The target was a DUF5329 domain-containing protein from Alcaligenaceae.

Target sequence: MTLKTCMACAITGLSFVTTAVLAQSAPSQAQGAFAKEAYEIARNMNGLADYCQRKGYIQPGSVEDARKLLPMVESMSPDKSGGDAAEAYGIKGYVLDGTRPPVQLAESELSESEWCQQAAEGWRHWAAQLAR

Starting nanobody, numbered sequentially along the chain: QVQLQESGGGLVQAGGSLRLSCTTSGLFFMFARMSWFRQAPGEEREFVGAIRWGRRTADYADSVKGRFTISRDNAKNTFYLQMNSLKTEDTAVYYCAAAPLRAGNSPEEYLYWGQGTQVTVSS

A model of the two together, with the target as the first chain:
Amino acid sequence: MTLKTCMACAITGLSFVTTAVLAQSAPSQAQGAFAKEAYEIARNMNGLADYCQRKGYIQPGSVEDARKLLPMVESMSPDKSGGDAAEAYGIKGYVLDGTRPPVQLAESELSESEWCQQAAEGWRHWAAQLAR
Amino acid sequence: QVQLQESGGGLVQAGGSLRLSCTTSGLFFMFARMSWFRQAPGEEREFVGAIRWGRRTADYADSVKGRFTISRDNAKNTFYLQMNSLKTEDTAVYYCAAAPLRAGNSPEEYLYWGQGTQVTVSS
Repeated sequence: MTLKTCMACAITGLSFVTTAVLAQSAPSQAQGAFAKEAYEIARNMNGLADYCQRKGYIQPGSVEDARKLLPMVESMSPDKSGGDAAEAYGIKGYVLDGTRPPVQLAESELSESEWCQQAAEGWRHWAAQLAR
Repeated sequence: QVQLQESGGGLVQAGGSLRLSCTTSGLFFMFARMSWFRQAPGEEREFVGAIRWGRRTADYADSVKGRFTISRDNAKNTFYLQMNSLKTEDTAVYYCAAAPLRAGNSPEEYLYWGQGTQVTVSS
């Protein structure tokens, strides 16, 4: 059913359900920005998996789980700019979580070990979803 | 396909507690700004609180600080709103929503929304 968003049809106030017809130009732009951010975060997580593994905080296979996430978000984001920088931040132990500047794990609320282990649980959960 | 689903709403007496759950599907929600909003009849949607993945602390609206707590279950990619010391003015439909990590507290910045769950606080 193509009932569009109702925001522009608020005026009609009639006893009839009016056609909801409104092109939402903003959704494609907002969706693109969201997809690009997800791509950068996935690249950051690949770098953080390497960091966590180098530090000895995560189990074998957790790095593979993180890497399995990247192809999905790559297909959603035509804009790949920022990926190399995001991955480099991760290799150095910095998390891209929307704050500025990026959060250094050594100075975060969680210990690095706790952060890395929570991340590995998340990566495993999503890698398992992809296998279905 | 990204989907959000709230649960846990209901009728509760003032001073009581409820716990809402938001179950998410879709990879994007692993790294999104996840927020709770609420809407009382005849009012605009109001920010309640938000949490980022990998953080212990959350942001809260002043009206709920100290009474509401947001938490995440990383293994289930589910997040929660624990509501304590409920007041009649907390009566609303509660929504979970997702946005890019840089989003603020305005509903217009949130791209994906659940269907909402009713919370009614009686005196």

All structures and binding effects described here were computed rather than measured, and may be mistaken.

## Step 1: G54S/L111T

The nanobody with G54S in CDR2 and L111T in CDR3 was predicted to bind about as well as the starting design. Serine added hydrogen bonds to target D97 and, through its backbone, W115. Threonine kept leucine's contacts with target A30 and Q31 but no longer reached F34. Gain and loss may have cancelled, and neither mutation was kept.

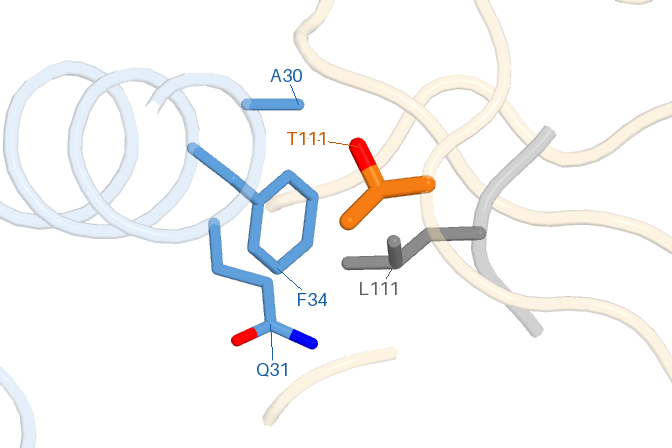
L111T beside target A30, Q31 and F34, with the old side chain gray, the new one orange and target residues blue. The close-ups each come from a single predicted structure, whose polar contacts are dashed; the text follows the consensus of the predictions, so the two can differ.

## Step 2: F31E/G54I

Combining F31E in CDR1 with G54I made predicted binding worse, so the starting design stayed. Phenylalanine had rested against target I41 and M45, whereas glutamate reached only I41, probably a poor setting for a charge. Isoleucine found target V95, D97, S108 and W115, but nearby binder R56 and T57 lost hydrogen bonds to target E109. Either mutation could have been responsible.

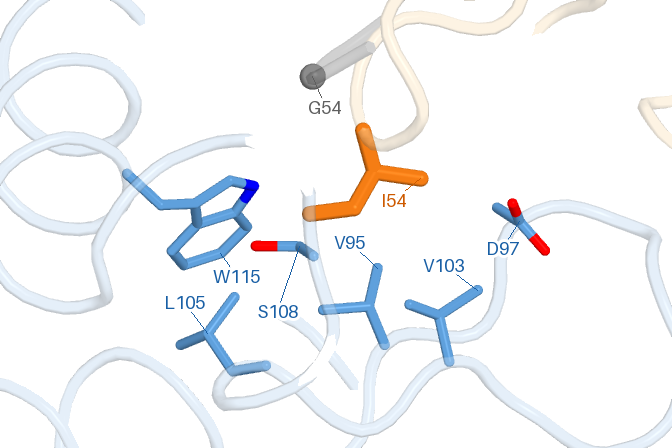
G54I among target V95, D97, S108 and W115.

## Step 3: G26L/F31A

The CDR1 pair G26L/F31A left predicted binding about the same and was set aside. Leucine lay against target M72 and W126, where glycine had only grazed W126. Alanine gave up phenylalanine's contacts with target I41 and M45 for one with A38. An aromatic ring at binder position 31 thus seemed dispensable, at least with added packing nearby.

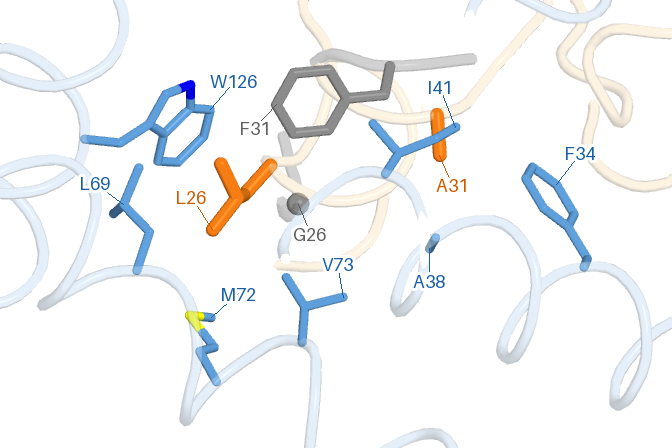
F31A and G26L with target A38, I41, M72 and W126.

## Step 4: A99L/L101W

With A99L/L101W in CDR3, the nanobody was predicted to bind far worse than the starting design, and both mutations were dropped. Binder A99 had lightly brushed target F34, while L101 had fitted against target I41 and D97 and made a backbone hydrogen bond to E37. The mutant could not be placed reliably on the target, so crowding by the larger side chains was only a guess.

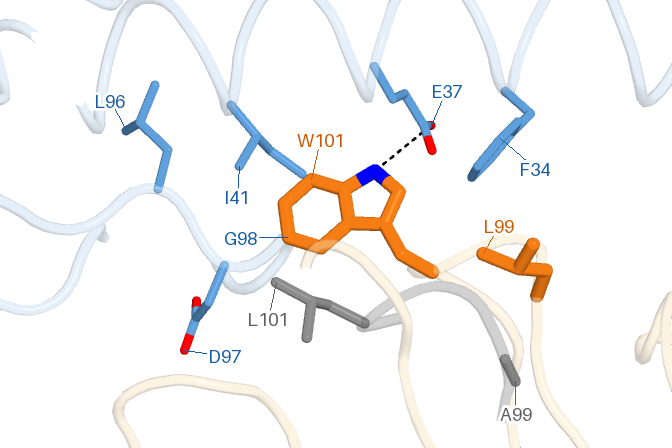
L101W and A99L near target F34, E37, I41 and D97.

## Step 5: M30F/T57S

M30F in CDR1 and T57S in CDR2 together made little difference to predicted binding and were not adopted. Phenylalanine retained methionine's contact with target W126 and traded L69 for M45 and W123. Meanwhile, binder positions 56 and 57 lost hydrogen bonds to target E109, which may have offset any benefit from the new ring.

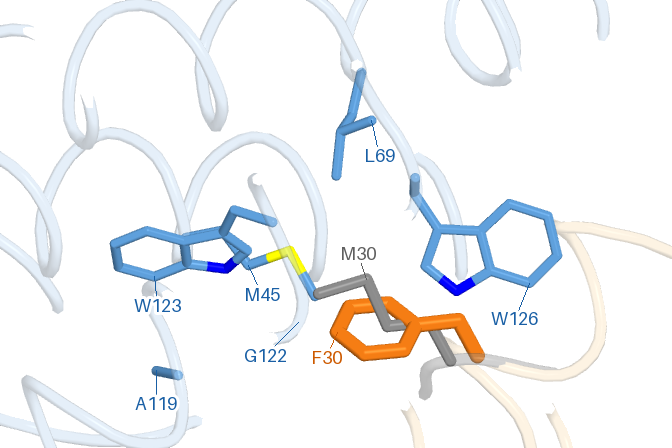
M30F with target M45, L69, W123 and W126.

## Step 6: G26D/A99L

The variant carrying G26D in CDR1 and A99L in CDR3 was predicted to bind worse than the starting design and was discarded. Aspartate found no stable partner near target W126, and leucine, like alanine before it, hardly reached target F34. Binder M30 lost target L69, while binder F29 gained target F34. These contacts explained little, although A99L had now appeared in two setbacks.

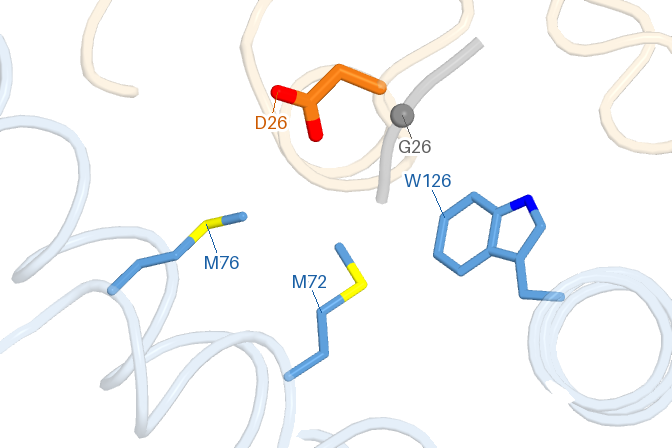
G26D near target M72, M76 and W126.

## Step 7: R52H/P100I

Predicted binding was also worse with R52H in CDR2 and P100I in CDR3, leaving the starting design in place. Histidine preserved arginine's hydrogen bond to the backbone of target D97. Isoleucine kept proline's contact with target F34 and added E37. The contacts did not account for the decline, though removing a positive charge beside an acidic target residue may have mattered.

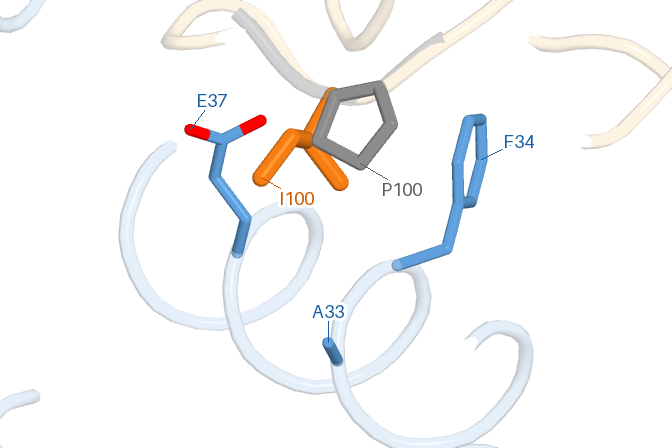
P100I beside target A33, F34 and E37.

## Step 8: F28P/T57S

Pairing F28P in CDR1 with T57S gave a nanobody that was predicted to bind better, and it became the best design so far. Phenylalanine had contacted target F34 and M76. Proline instead sat against target M72 and W126, taking over from binder L27, which moved to target F34. Because proline restricts the backbone, it may have favored a better-fitting loop shape.

This time serine preserved threonine's hydrogen bonds to target E109. The larger structural change was therefore in CDR1, although neither mutation was tested alone.

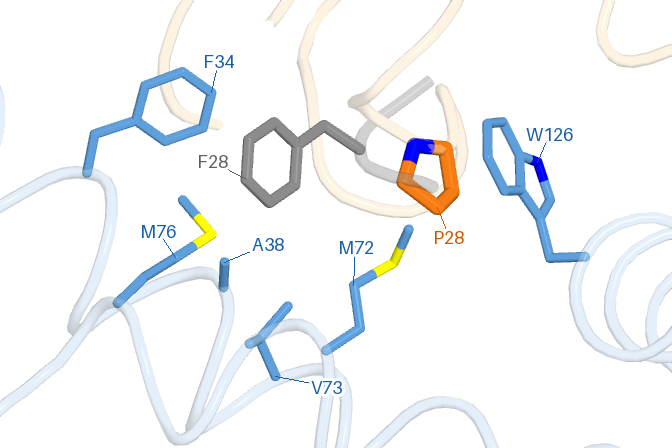
F28P with target F34, M72, M76 and W126.

## Step 9: L27D/R55F

Adding L27D in CDR1 and R55F in CDR2 to the new design made predicted binding far worse, and the pair was rejected. Aspartate lost leucine's packing against target F34 and only skimmed the hydrophobic M72, V73 and W126. Phenylalanine touched target D97 and V103 but could not replace arginine's salt bridge to D97. Placing a charge by a nonpolar patch and removing one from an ion pair were both plausible costs.

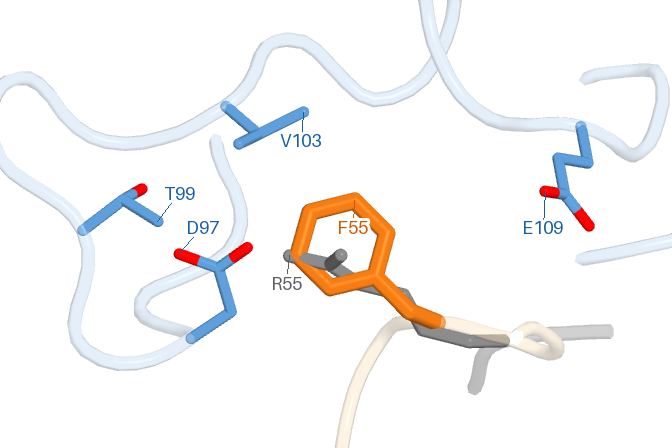
R55F near target D97, T99, V103 and E109.

## Step 10: A32Y/P100S

With A32Y in CDR1 and P100S in CDR3, the nanobody was predicted to bind better than the step 8 design, and both mutations were carried forward. Tyrosine contacted target F34 as alanine had, but offered a broad aromatic face. Serine exchanged proline's contact with F34 for a hydrogen bond to target E37. The two may have been complementary, one covering the ring and the other engaging the acid. In the binder framework, N74 and N77 also gained hydrogen bonds to target H125, and N77 to target Q129.

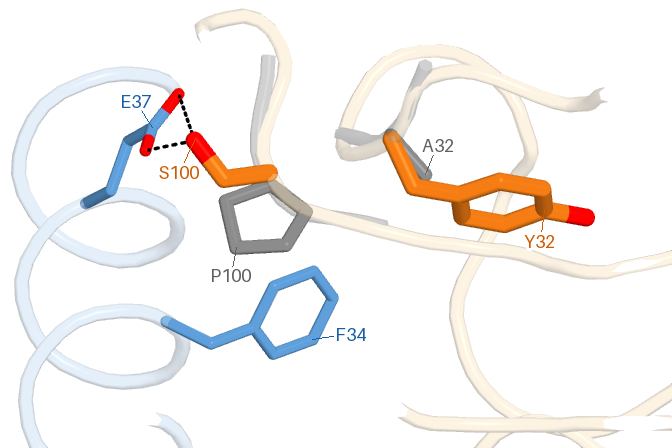
P100S and A32Y beside target F34 and E37.

## Step 11: M34L/S57T/A99G/R102S

M34L/S57T/A99G/R102S, spread over all three CDRs, was predicted to bind much like the best design so far and did not replace it. Binder position 34 stayed off the target, position 99 remained marginal, and threonine made the same hydrogen bonds to target E109 as serine. R102S removed a positive charge close to target R100 but loosened the contact with G98, possibly an even trade.

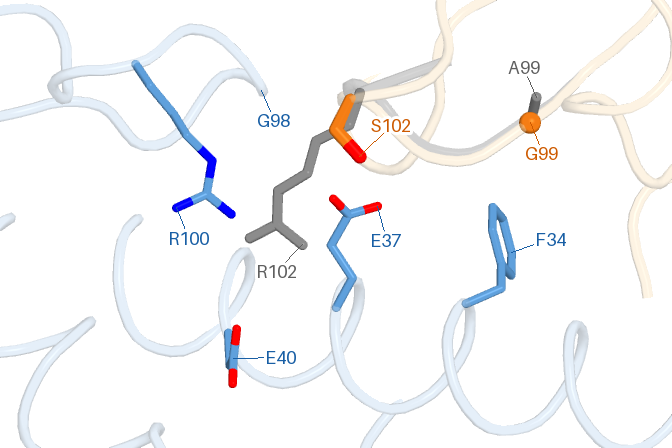
R102S and A99G with target F34, E37, G98 and R100.

## Step 12: F31L/M34I/R102S/A103G

F31L/M34I in CDR1 together with R102S/A103G in CDR3 was predicted to bind better, giving a new best design so far. Leucine kept target I41 and A42 from the wider patch that phenylalanine had covered. Serine again removed the charge near target R100, but now held on to G98 and hydrogen-bonded to E37 through both backbone and side chain.

Binder positions 34 and 103 made no lasting target contact before or after. Glycine's flexibility might have helped the neighboring serine settle, but the gain belonged to the four mutations as a group.

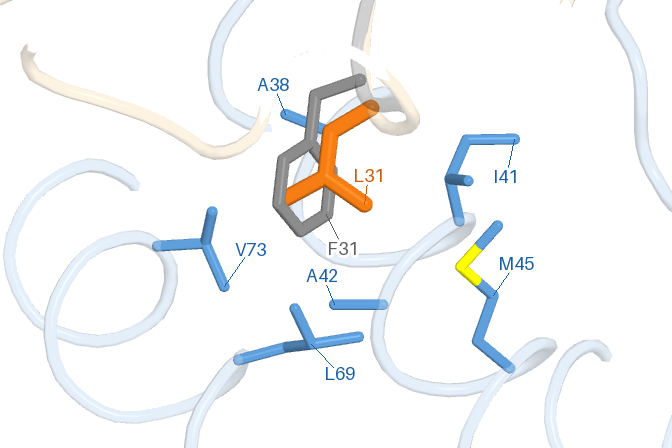
F31L among target A38, I41, A42 and V73.

## Step 13: P28F/L31Y/R52V/S100Q

The combination P28F/L31Y/R52V/S100Q, spanning the three CDRs, was predicted to bind far worse than the step 12 design and was dropped. Both aromatic residues reached more of the target's hydrophobic surface, including V73, and glutamine hydrogen-bonded to target E37. Valine, however, lost arginine's hold on target D97 and T99. Binder V2 and L27 also left target F34, and binder S57 lost its backbone bond to target E109. The added packing apparently could not make up for these losses.

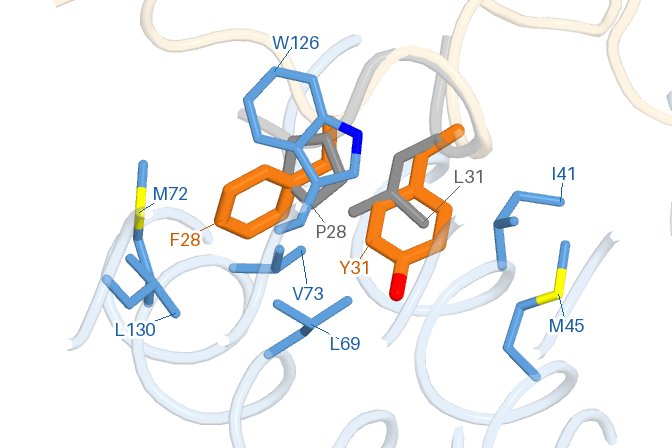
L31Y and P28F with target I41, M45, L69, V73 and W126.

## Step 14: G54I/S57G/L101V/Y112H

Introducing G54I/S57G in CDR2 and L101V/Y112H in CDR3 worsened predicted binding, so none was retained. Isoleucine again added packing around target V95 and W115, and histidine still met target F34. But glycine lost serine's hydrogen bonds to target E109, valine lost leucine's backbone bond to target E37, and binder R52 lost its bond to target D97. The missing polar interactions probably outweighed the extra hydrophobic contact.

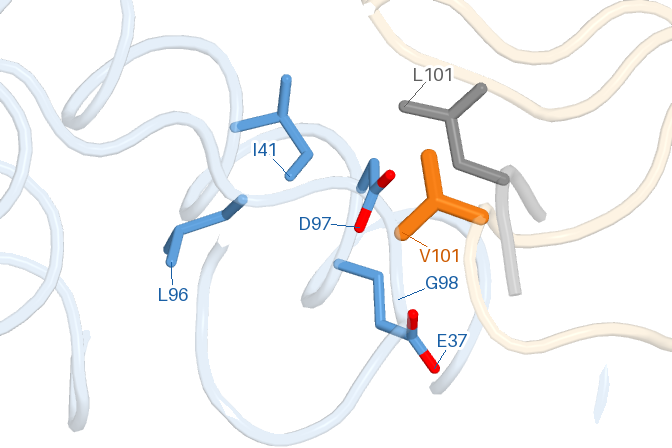
L101V beside target E37, I41 and D97.

## Step 15: L111Q/Y112V

The CDR3 mutant L111Q/Y112V was predicted to bind far worse than the best design so far and was rejected. Glutamine kept target A30 and F34 but lost Q31. Valine had no stable contact where tyrosine had leaned on target F34, and binder L27 left that ring too. Since a polar residue at binder position 111 had been tolerated in step 1, losing the aromatic side chain at 112 was the likelier cause.

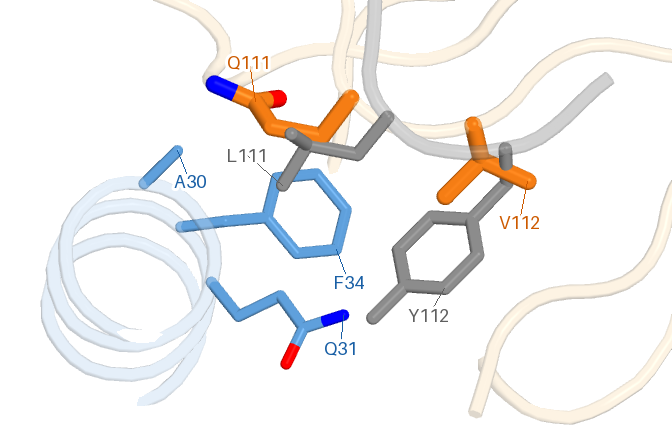
L111Q and Y112V near target A30, Q31 and F34.

## Step 16: L31I/R52E

L31I in CDR1 with R52E in CDR2 led to far worse predicted binding, and the step 12 design remained. Isoleucine stayed on leucine's hydrophobic patch, touching target A38, I41 and M45, although binder V2 and L27 lost target F34. Glutamate lost arginine's contacts with target D97 and T99 and may have been repelled by D97. Every variant that replaced binder R52 had now fared worse, though always alongside other mutations.

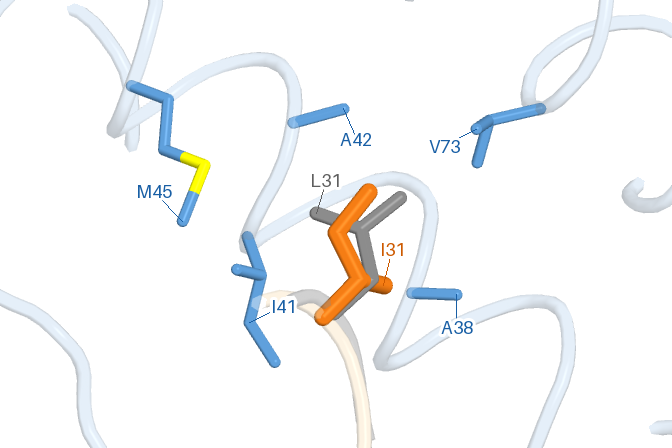
L31I among target A38, I41, A42 and M45.

## Step 17: P28F/S57T

Restoring two starting residues with P28F/S57T gave a nanobody predicted to bind worse, and the reversal was not kept. Threonine maintained the hydrogen bonds to target E109. Phenylalanine kept proline's contacts with target L69 and W126 and added M45, but binder L27 lost target F34 and M72, and binder V2 also lost F34. As in step 8, proline's value seemed to lie in how it positioned its neighbors.

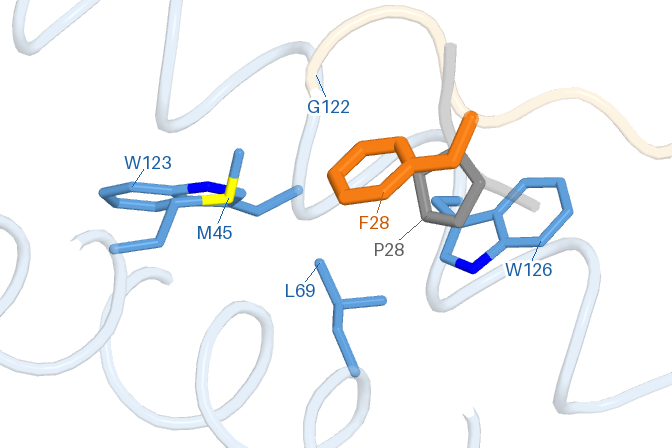
P28F with target M45, L69 and W126.

## The resulting design

The best design overall came from step 12. It carried F28P/F31L/A32Y/M34I/T57S/P100S/R102S/A103G and was predicted to bind far better than the starting nanobody, with a confidently modelled interface.

Final sequence: QVQLQESGGGLVQAGGSLRLSCTTSGLPFMLYRISWFRQAPGEEREFVGAIRWGRRSADYADSVKGRFTISRDNAKNTFYLQMNSLKTEDTAVYYCAAASLSGGNSPEEYLYWGQGTQVTVSS

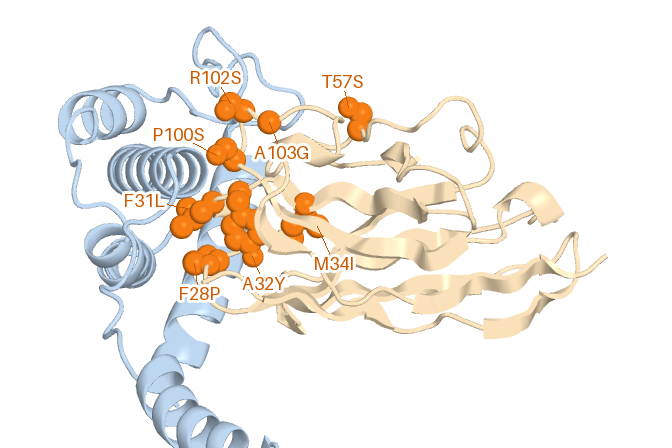
The final complex, with the target pale blue, the binder pale orange and side chains that differ from the start as orange spheres.

The predictions favored hydrophobic cover for the target's helices. Binder V2, L27, Y32, L111 and Y112 gathered around target F34, with an aromatic residue apparently preferred at 112. Binder P28 met target L69 and W126, binder M30 lay against target M45 and W123, and a moderately sized leucine at 31 sufficed for target I41 and A42.

Toward the target's acidic residues, the predictions favored arginines and small hydrogen-bonding side chains. Binder R52 and R55 engaged target D97, binder R56 paired with target E114, and either serine or threonine at 57 bonded to target E109. In CDR3, the backbone of L101 and a serine at 102 held target E37 without putting a positive charge beside target R100.

The predictions disfavored combinations that put acidic residues at binder positions 26, 27 or 31, replaced R52, R55, L101 or Y112, or introduced isoleucine at 54 or leucine at 99. Since mutations always came in groups, these preferences were inferences. Across them, preserving the hydrogen bonds and the cluster around target F34 appeared to matter more than adding bulk.